The target was a heavy metal transport/detoxification protein from Bacteria, and the sequence used may be a single domain of it. Proteins of this family typically carry metal ions by means of paired cysteines.

Target sequence: MKYIFDVPDVSCGHCKMRIESALGKESEVTSCNVDIEAKTAEVESSLDADQLIHLIDEAGYDATLKA

The binder was a nanobody, a single antibody domain that contacts its target mainly through three loops, CDR1 to CDR3. Residues in both chains are numbered sequentially.

Starting nanobody: QVQLVESGGGLVQAGGSLRLSCAASRRLSDSSAMAWFRQAPGKEREFVAKIRWRSGYTTYGDSVKGRFTISRDKGKNTVYLQMDSLKPEDTAVYYCAAAVGGYFGRDEEDADYWGQGTQVTVSS

Folding the sequences together gives this model.
């Protein structure tokens, strides 16, 4: 399933790397891309949105599901 | 520039409950997170709970999950820790912490501001 999250506090390549690295460790995450300018994370995964928000929070950032 | 003031600590019997409060001296931005850490005698300071200011998303340390609840009141610039089913091993100084830069994992080094701490003692 494809999700788009708002990650309003992402500001740089290091922020992008932290989030993408944390998500990429999960076998259930088939793709992820953080867009620094849009402040979004696009994630394709069999995990639910709450599980993905938890992984992004563990990487250090707040995330909310974008409609 | 942000002062954090904890209250609500004290002595309680095992199985009992306490509620801690931490008030921030200024309005926190939506990029903020607030957290509780604790330090027992002779131990390292450990993560207890964190709450995101914008979303309200909460995270807990494994040793307190299911027993403690963190919450916030944005209008009062205050974070709370409801501690239920208290055990003697919960005895510690509890510290309020805040990060205002948008990044806060679980490490104490991530925090920008700290309170002075409040003692919680759980008797057997």
């Amino acid at each position: 399933m494809k999700y788009i999250f708002d990650v309003p506090d992402v500001s740089c390549g290091h922020c992008k790397m932290r989030i993408e690295s944390a998500l990429g460790k999960e076998s259930e995450v088939t793709s992820c891309n953080v867009d620094i300018e849009a402040k979004t994370a696009e994630v394709e995964s069999s995990l639910d949105a709450d599980q993905l928000i938890h992984l992004i929070d563990e990487a250090g950032y707040d995330a909310t599901l974008k409609a | 520039q942000v002062q954090l003031v904890e209250s609500g600590g004290g002595l309680v019997q095992a199985g009992g409950s306490l509620r801690l409060s931490c008030a921030a001296s200024r309005r926190l931005s939506d990029s903020s997170a607030m957290a509780w850490f604790r330090q027992a005698p002779g131990k390292e300071r450990e993560f207890v709970a964190k709450i995101r200011w914008r979303s309200g998303y909460t995270t807990y340390g494994d040793s307190v999950k299911g027993r403690f609840t963190i919450s916030r009141d944005k209008g009062k610039n205050t974070v709370y820790l409801q501690m239920d089913s208290l055990k003697p091993e919960d005895t510690a100084v509890y510290y309020c912490a805040a990060a205002v830069g948008g990044y806060f994992g679980r490490d104490e080094e991530d925090a920008d501001y700290w309170g002075q701490g409040t003692q919680v003692t759980v008797s057997s």

The site combined one face of a target helix (D50, I53, H54, D57, E58 and A59), the loop that follows it (G60, Y61, D62 and T64), and P8 and D9 from a separate loop, with R18 at its edge. It was markedly acidic. In the starting design, CDR2 supplied most of the contacts: K50 and R52 formed salt bridges with D57, R54 formed one with D9, S55 and T59 hydrogen-bonded to D62 and D57, and Y57 lay against the helix. From CDR3, Y103 covered R18, G60 and Y61, F104 paired backbone to backbone with G60, and R106 formed a salt bridge with E58.

All structures and all changes in binding described here were computed by a model that judges predicted interfaces; none was measured. Each variant was compared with the reference, the best design so far, and replaced it only if predicted to bind better.

## Y103K

Y103K, in CDR3, likely disfavored complex formation. The tyrosine had rested against the target's R18, G60 and Y61. The lysine kept its contact with R18 and Y61 but lost G60, and it brought a positive charge close to the positive R18. Repulsion between the two, together with the loss of the aromatic ring, probably accounted for the predicted decline.

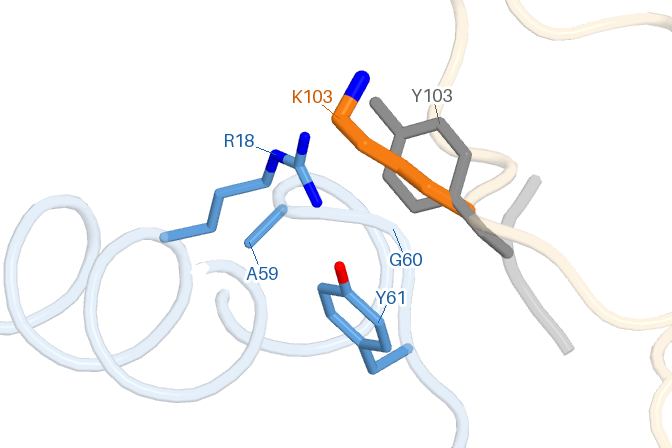
Y103K, with the old side chain in gray, the new one in orange and target residues R18, A59, G60 and Y61 in blue. Dashes in these pictures mark polar contacts in a single prediction; some don't hold up in repeat predictions, and the text doesn't count them.

## S31K

Once S31K was made in CDR1, the binder was predicted to grip the target far more loosely than the reference did. The serine had made only marginal contact with the target's D9. A lysine might have been expected to attract that acid, yet the model found no bound arrangement it could trust. The contacts did not explain so large a loss.

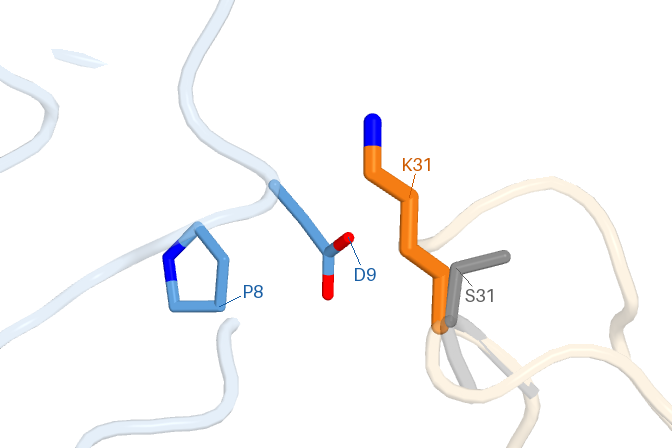
S31K laid onto the earlier design's pose, with target residues P8 and D9.

## Y103W

Y103W and binding to the target: the predicted direction was downward, and steeply so. This mutation exchanged one CDR3 aromatic for a larger one at the position facing R18, G60 and Y61. No reliable pose emerged, so the tryptophan's own contacts could not be read. Aromaticity alone was evidently not enough for the model; the greater bulk may have fitted poorly.

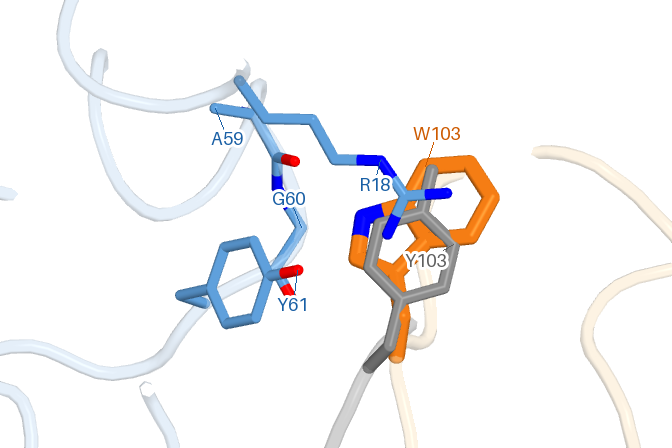
Y103W laid onto the earlier design's pose, with target residues R18, A59, G60 and Y61.

## S55H

Our model suggested that S55H, in CDR2, hindered recognition of the target. The serine had hydrogen-bonded to the target's D62; the histidine touched D57 instead. Neighboring binder residues shifted too. K50 gained a hydrogen bond to the backbone of D57, R52 now lay against D57, and R54 against D62. In exchange, R52 lost its contact with Y61, and R54 lost both P8 and its salt bridge with D9. The larger side chain probably disturbed the arginines around it, at a net cost.

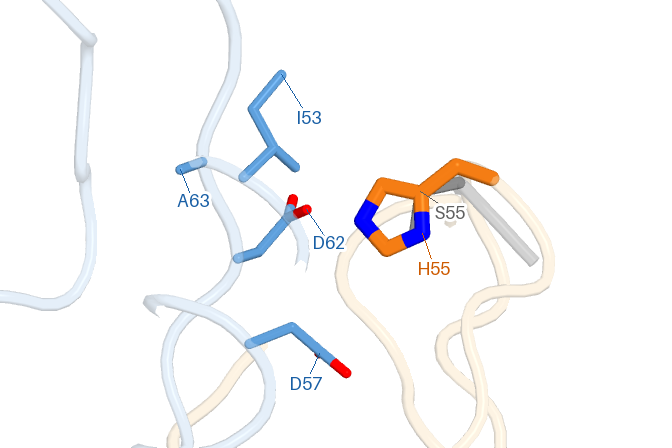
S55H, with the old binder laid onto the new pose and target residues I53, D57, D62 and A63.

## R106L

As a variant of the reference, R106L was predicted to be a stronger binder of the target. In CDR3, the arginine had touched the target's E58 and formed a salt bridge with it. The leucine kept the contact and gave up the salt bridge, while K50 gained a hydrogen bond to the backbone of D57. The contacts did not fully explain the gain; perhaps leucine avoided the cost of stripping water from a charged group. R106L was carried forward as the new reference.

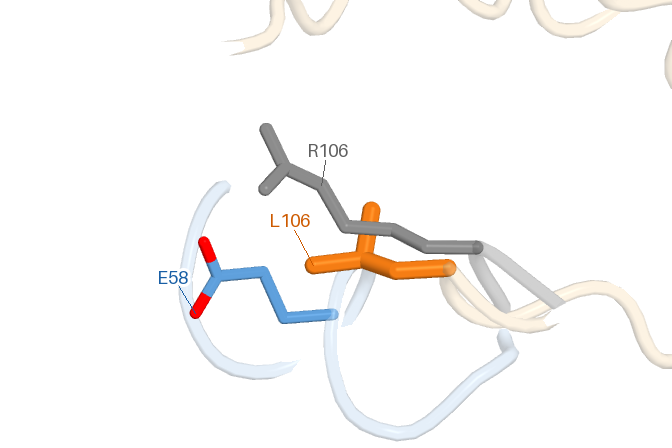
R106L, with target residue E58.

## Y103R

Y103R likely disfavored complex formation, and strongly. The arginine still lay against the target's R18, G60 and Y61, and even added a hydrogen bond to the backbone of A59. However, it placed a positive charge near R18, as the lysine had, and Y57 of the binder lost its hydrogen bond to the backbone of H54. Like-charge repulsion probably outweighed the added bond.

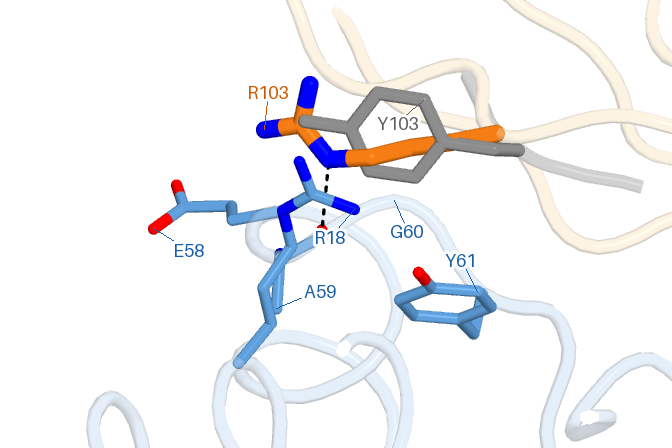
Y103R, with target residues R18, E58, A59, G60 and Y61.

## Y103T

Once Y103T was made, the binder was predicted to grip the target far more loosely than the reference did. Here the CDR3 ring over R18, G60 and Y61 gave way to a small, uncharged side chain. The model could no longer place the binder with confidence. Threonine brought no charge to repel R18, so the likelier problem was the loss of the tyrosine's broad surface.

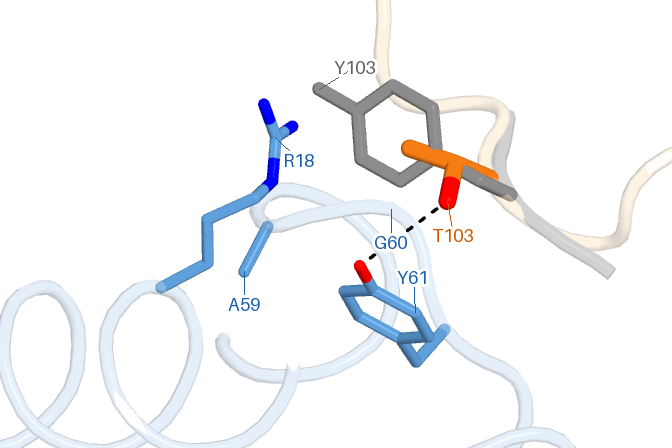
Y103T, with target residues R18, A59, G60 and Y61.

## R52H

R52H and binding to the target: the predicted direction was downward, by a large margin. In the reference, this CDR2 arginine formed a salt bridge with the target's D57, hydrogen-bonded to the backbone of D57 and G60, and lay against Y61 and D62. With histidine there, the predicted complex lost its definition. Histidine is shorter and usually carries little charge at neutral pH, so it probably could not fill all these roles.

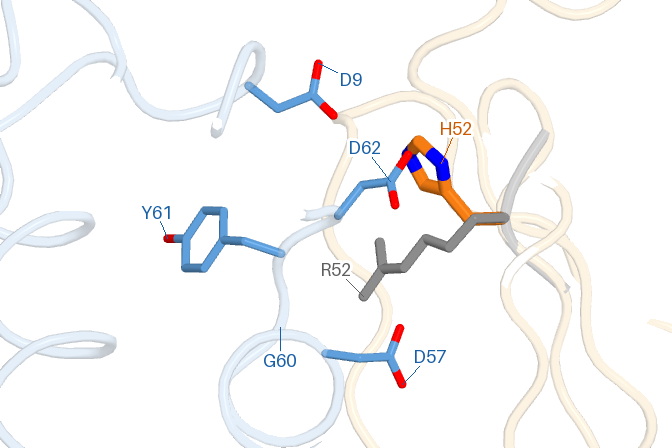
R52H laid onto the earlier design's pose, with target residues D9, D57, G60, Y61 and D62.

## R52N

Our model suggested that R52N severely hindered recognition of the target. Asparagine can form hydrogen bonds, but it is short and uncharged, whereas the arginine had joined the target's D57, G60, Y61 and D62 in a single cluster of contacts. No dependable pose was returned. The loss of both reach and positive charge offered a plausible reason.

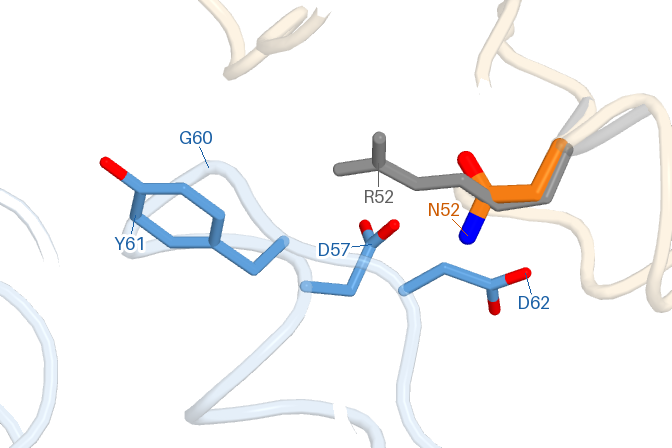
R52N laid onto the earlier design's pose, with target residues D57, G60, Y61 and D62.

## G102E

As a variant of the reference, G102E was predicted to be a much weaker binder of the target. G102 sat in CDR3, just before Y103, and only grazed the target's D9, G60 and Y61. Glutamate added both bulk and negative charge beside an acidic residue, and the modelled interface became uncertain. Repulsion from D9 may have contributed.

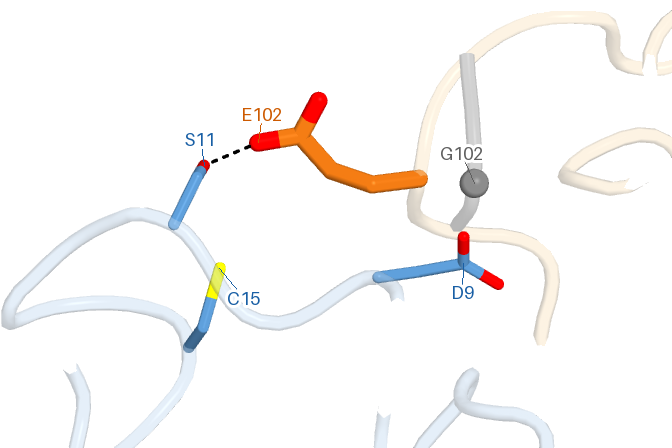
G102E, with target residues D9, S11 and C15.

## R52L

R52L likely disfavored complex formation, again by a wide margin. Leucine offered the target a greasy side chain where arginine had met the acidic D57 and D62 and the backbone of D57 and G60. The model reached no firm binding pose. Leucine can neither form a salt bridge nor hydrogen-bond through its side chain, which probably left these polar partners unsatisfied.

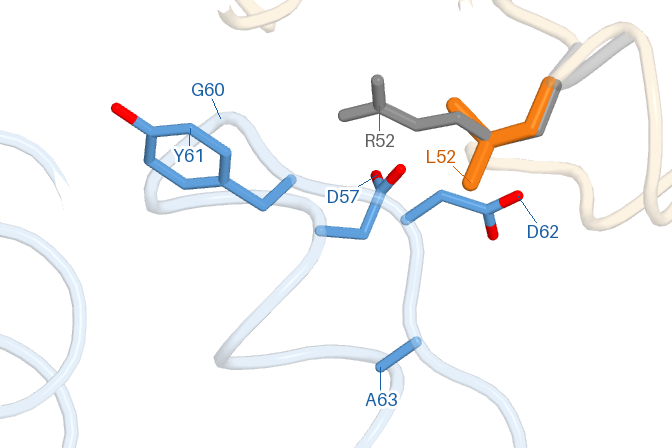
R52L laid onto the earlier design's pose, with target residues D57, G60, Y61, D62 and A63.

## G102S

Once G102S was made in CDR3, the binder was predicted to grip the target far more loosely than the reference did. Serine is small and uncharged, so repulsion from the target's D9 could not be the cause here. Even so, the placement of the binder became unreliable. The glycine's slight contacts with D9, G60 and Y61 did not explain the size of the drop, though a lack of room for any side chain would fit.

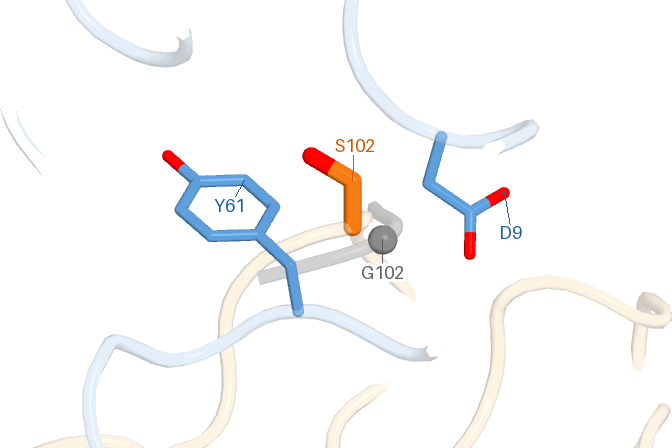
G102S, with target residues D9 and Y61.

## G102P

G102P and binding to the target: the predicted direction was sharply downward. Proline added a rigid ring where the CDR3 glycine had barely met the target's D9, G60 and Y61, and the model lost confidence in the pose. Glycine is the most flexible residue and proline among the least, so a loop shape that only glycine allows may have been lost.

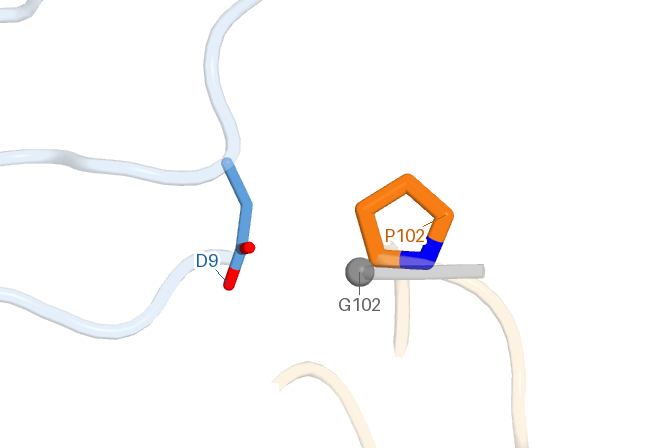
G102P, with target residue D9.

## Y57E

Our model suggested that Y57E, in CDR2, greatly hindered recognition of the target. The tyrosine had lain against the target's I53, H54 and D57 and hydrogen-bonded to H54, including its backbone. Glutamate replaced that ring with a negative charge facing an acidic helix, and no credible pose resulted. Repulsion from D57, along with the lost aromatic surface, was the probable reason.

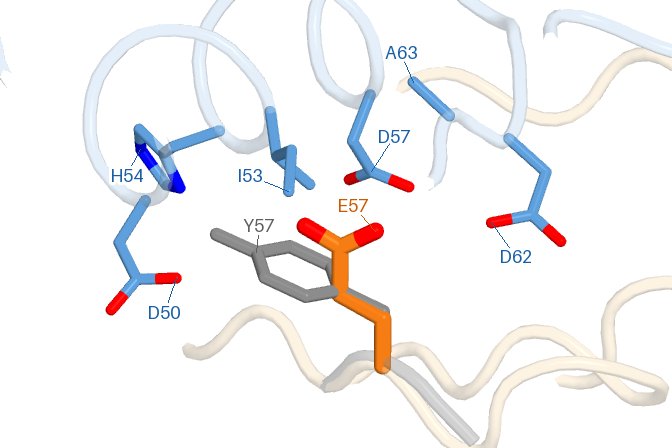
Y57E laid onto the earlier design's pose, with target residues D50, I53, H54, D57, D62 and A63.

## R52K

As a variant of the reference, R52K was predicted to be a far weaker binder of the target. Lysine preserved the positive charge that had faced D57 from CDR2, yet the predicted interface was not one the model could trust. Charge alone was therefore insufficient. Arginine can form more hydrogen bonds at once, which probably mattered where it had engaged both D57 and G60.

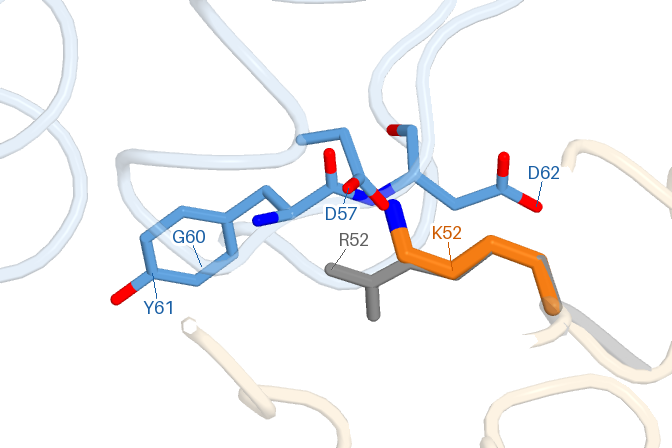
R52K laid onto the earlier design's pose, with target residues D57, G60, Y61 and D62.

## T59N

T59N, at the end of CDR2, likely favored complex formation. The threonine had made one hydrogen bond, to the target's D57. The asparagine kept that bond and added another to the neighboring E58. Its polar amide group, well suited to acidic partners, was the likely source of the gain. T59N joined R106L in the new reference.

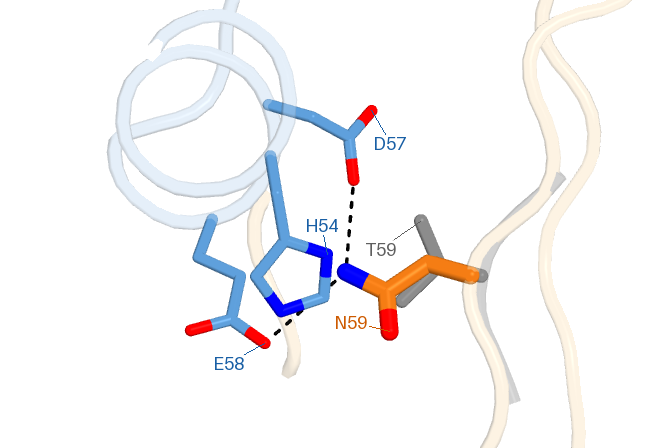
T59N, with target residues H54, D57 and E58.

## Y57D

Once Y57D was made, the binder was predicted to grip the target far more loosely than the reference did. As with glutamate, an acid replaced the CDR2 tyrosine that had covered the target's I53, H54 and D57, and the modelled pose could not be relied on. Negative charge beside D57 and the loss of the ring again seemed the best explanation.

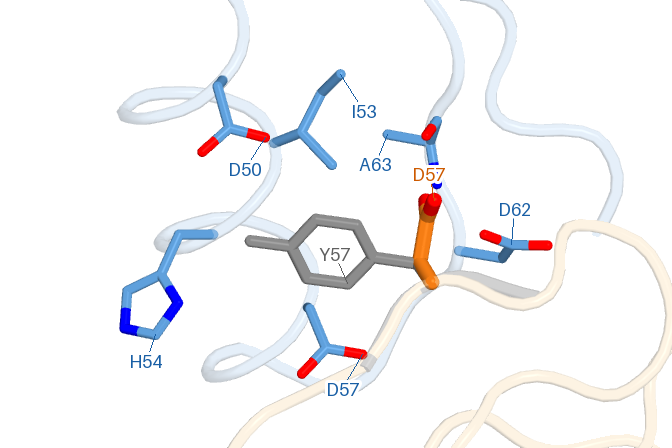
Y57D laid onto the earlier design's pose, with target residues D50, I53, H54, D57, D62 and A63.

## Y57N

Y57N and binding to the target: the predicted direction was downward, though less steeply than with either acid. Asparagine hydrogen-bonded to the target's D62 and to the backbone of A63, but the contacts with I53, H54 and D57 were gone, and N59 of the binder lost its bond to E58. The new polar bonds probably did not make up for the missing aromatic surface.

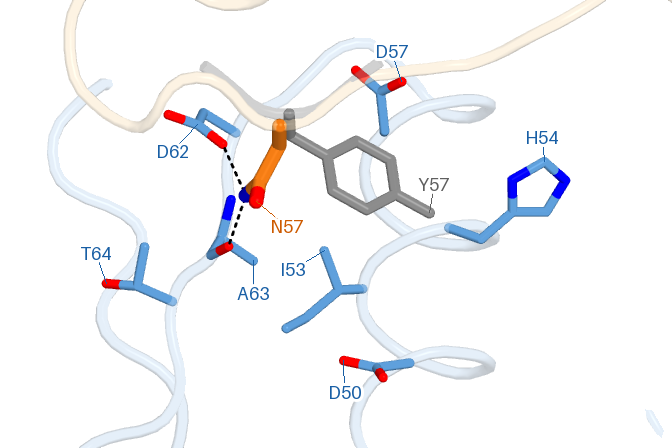
Y57N, with target residues D50, I53, H54, D57, D62, A63 and T64.

## R52N with T59N in place

Our model suggested that R52N severely hindered recognition of the target in this reference as well. The CDR2 arginine still held D57, G60, Y61 and D62 before the change, and asparagine again left no trustworthy pose. The extra hydrogen bond from N59 evidently did not compensate for the arginine's lost charge and reach.

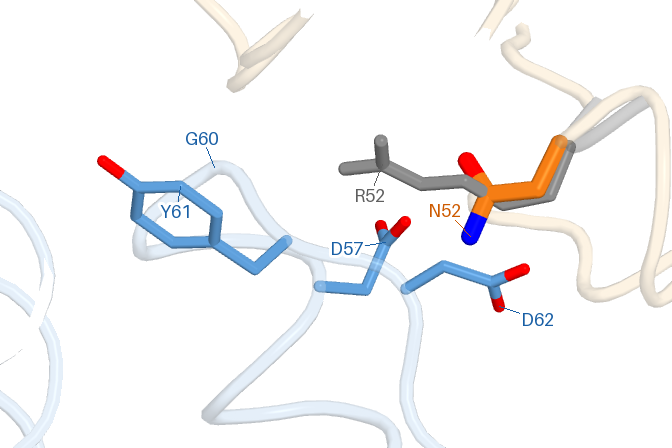
R52N laid onto the earlier design's pose, with target residues D57, G60, Y61 and D62.

## The final design and what the target favors

The best design overall was the starting nanobody with R106L/T59N, predicted to bind far better than the start.

Final nanobody: QVQLVESGGGLVQAGGSLRLSCAASRRLSDSSAMAWFRQAPGKEREFVAKIRWRSGYTNYGDSVKGRFTISRDKGKNTVYLQMDSLKPEDTAVYYCAAAVGGYFGLDEEDADYWGQGTQVTVSS

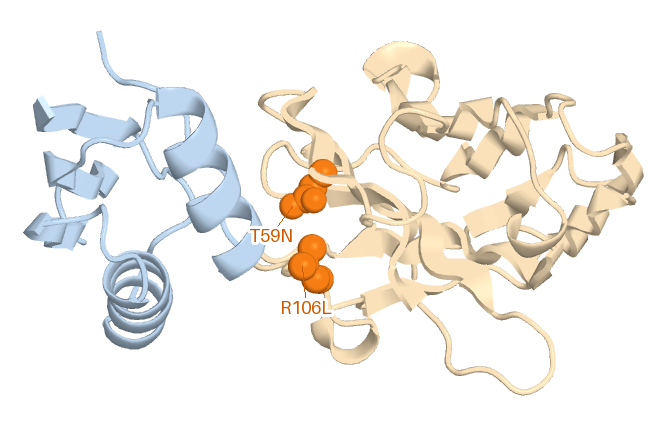
The whole final complex, with the target in pale blue, the binder in pale orange and the side chains that differ from the start as orange spheres.

The predictions favored a binder that meets this acidic site with well-placed positive and polar groups around an aromatic core. Position 52 appeared to need arginine itself: histidine, asparagine, leucine and even lysine all failed there. K50 and R54 also formed salt bridges with target acids, but neither was varied, so their importance remains an inference.

Tyrosine was favored at position 57, against I53, H54 and D57, where acids fared worst and asparagine was also poorer. It was favored at 103 too, beside R18, where positive charge, a smaller side chain and a bulkier aromatic all lost ground. Position 102 seemed to require glycine, since no replacement tried was tolerated.

At position 59, asparagine improved on threonine by reaching both D57 and E58. At 106, leucine improved on arginine, a reminder that a visible salt bridge is not always worth keeping. Serine remained the better choice at 55 and 31, though each rests on a single substitution.

What the predictions advised against was negative charge facing the acidic helix, added positive charge near R18, and side chains of any kind at the CDR3 glycine.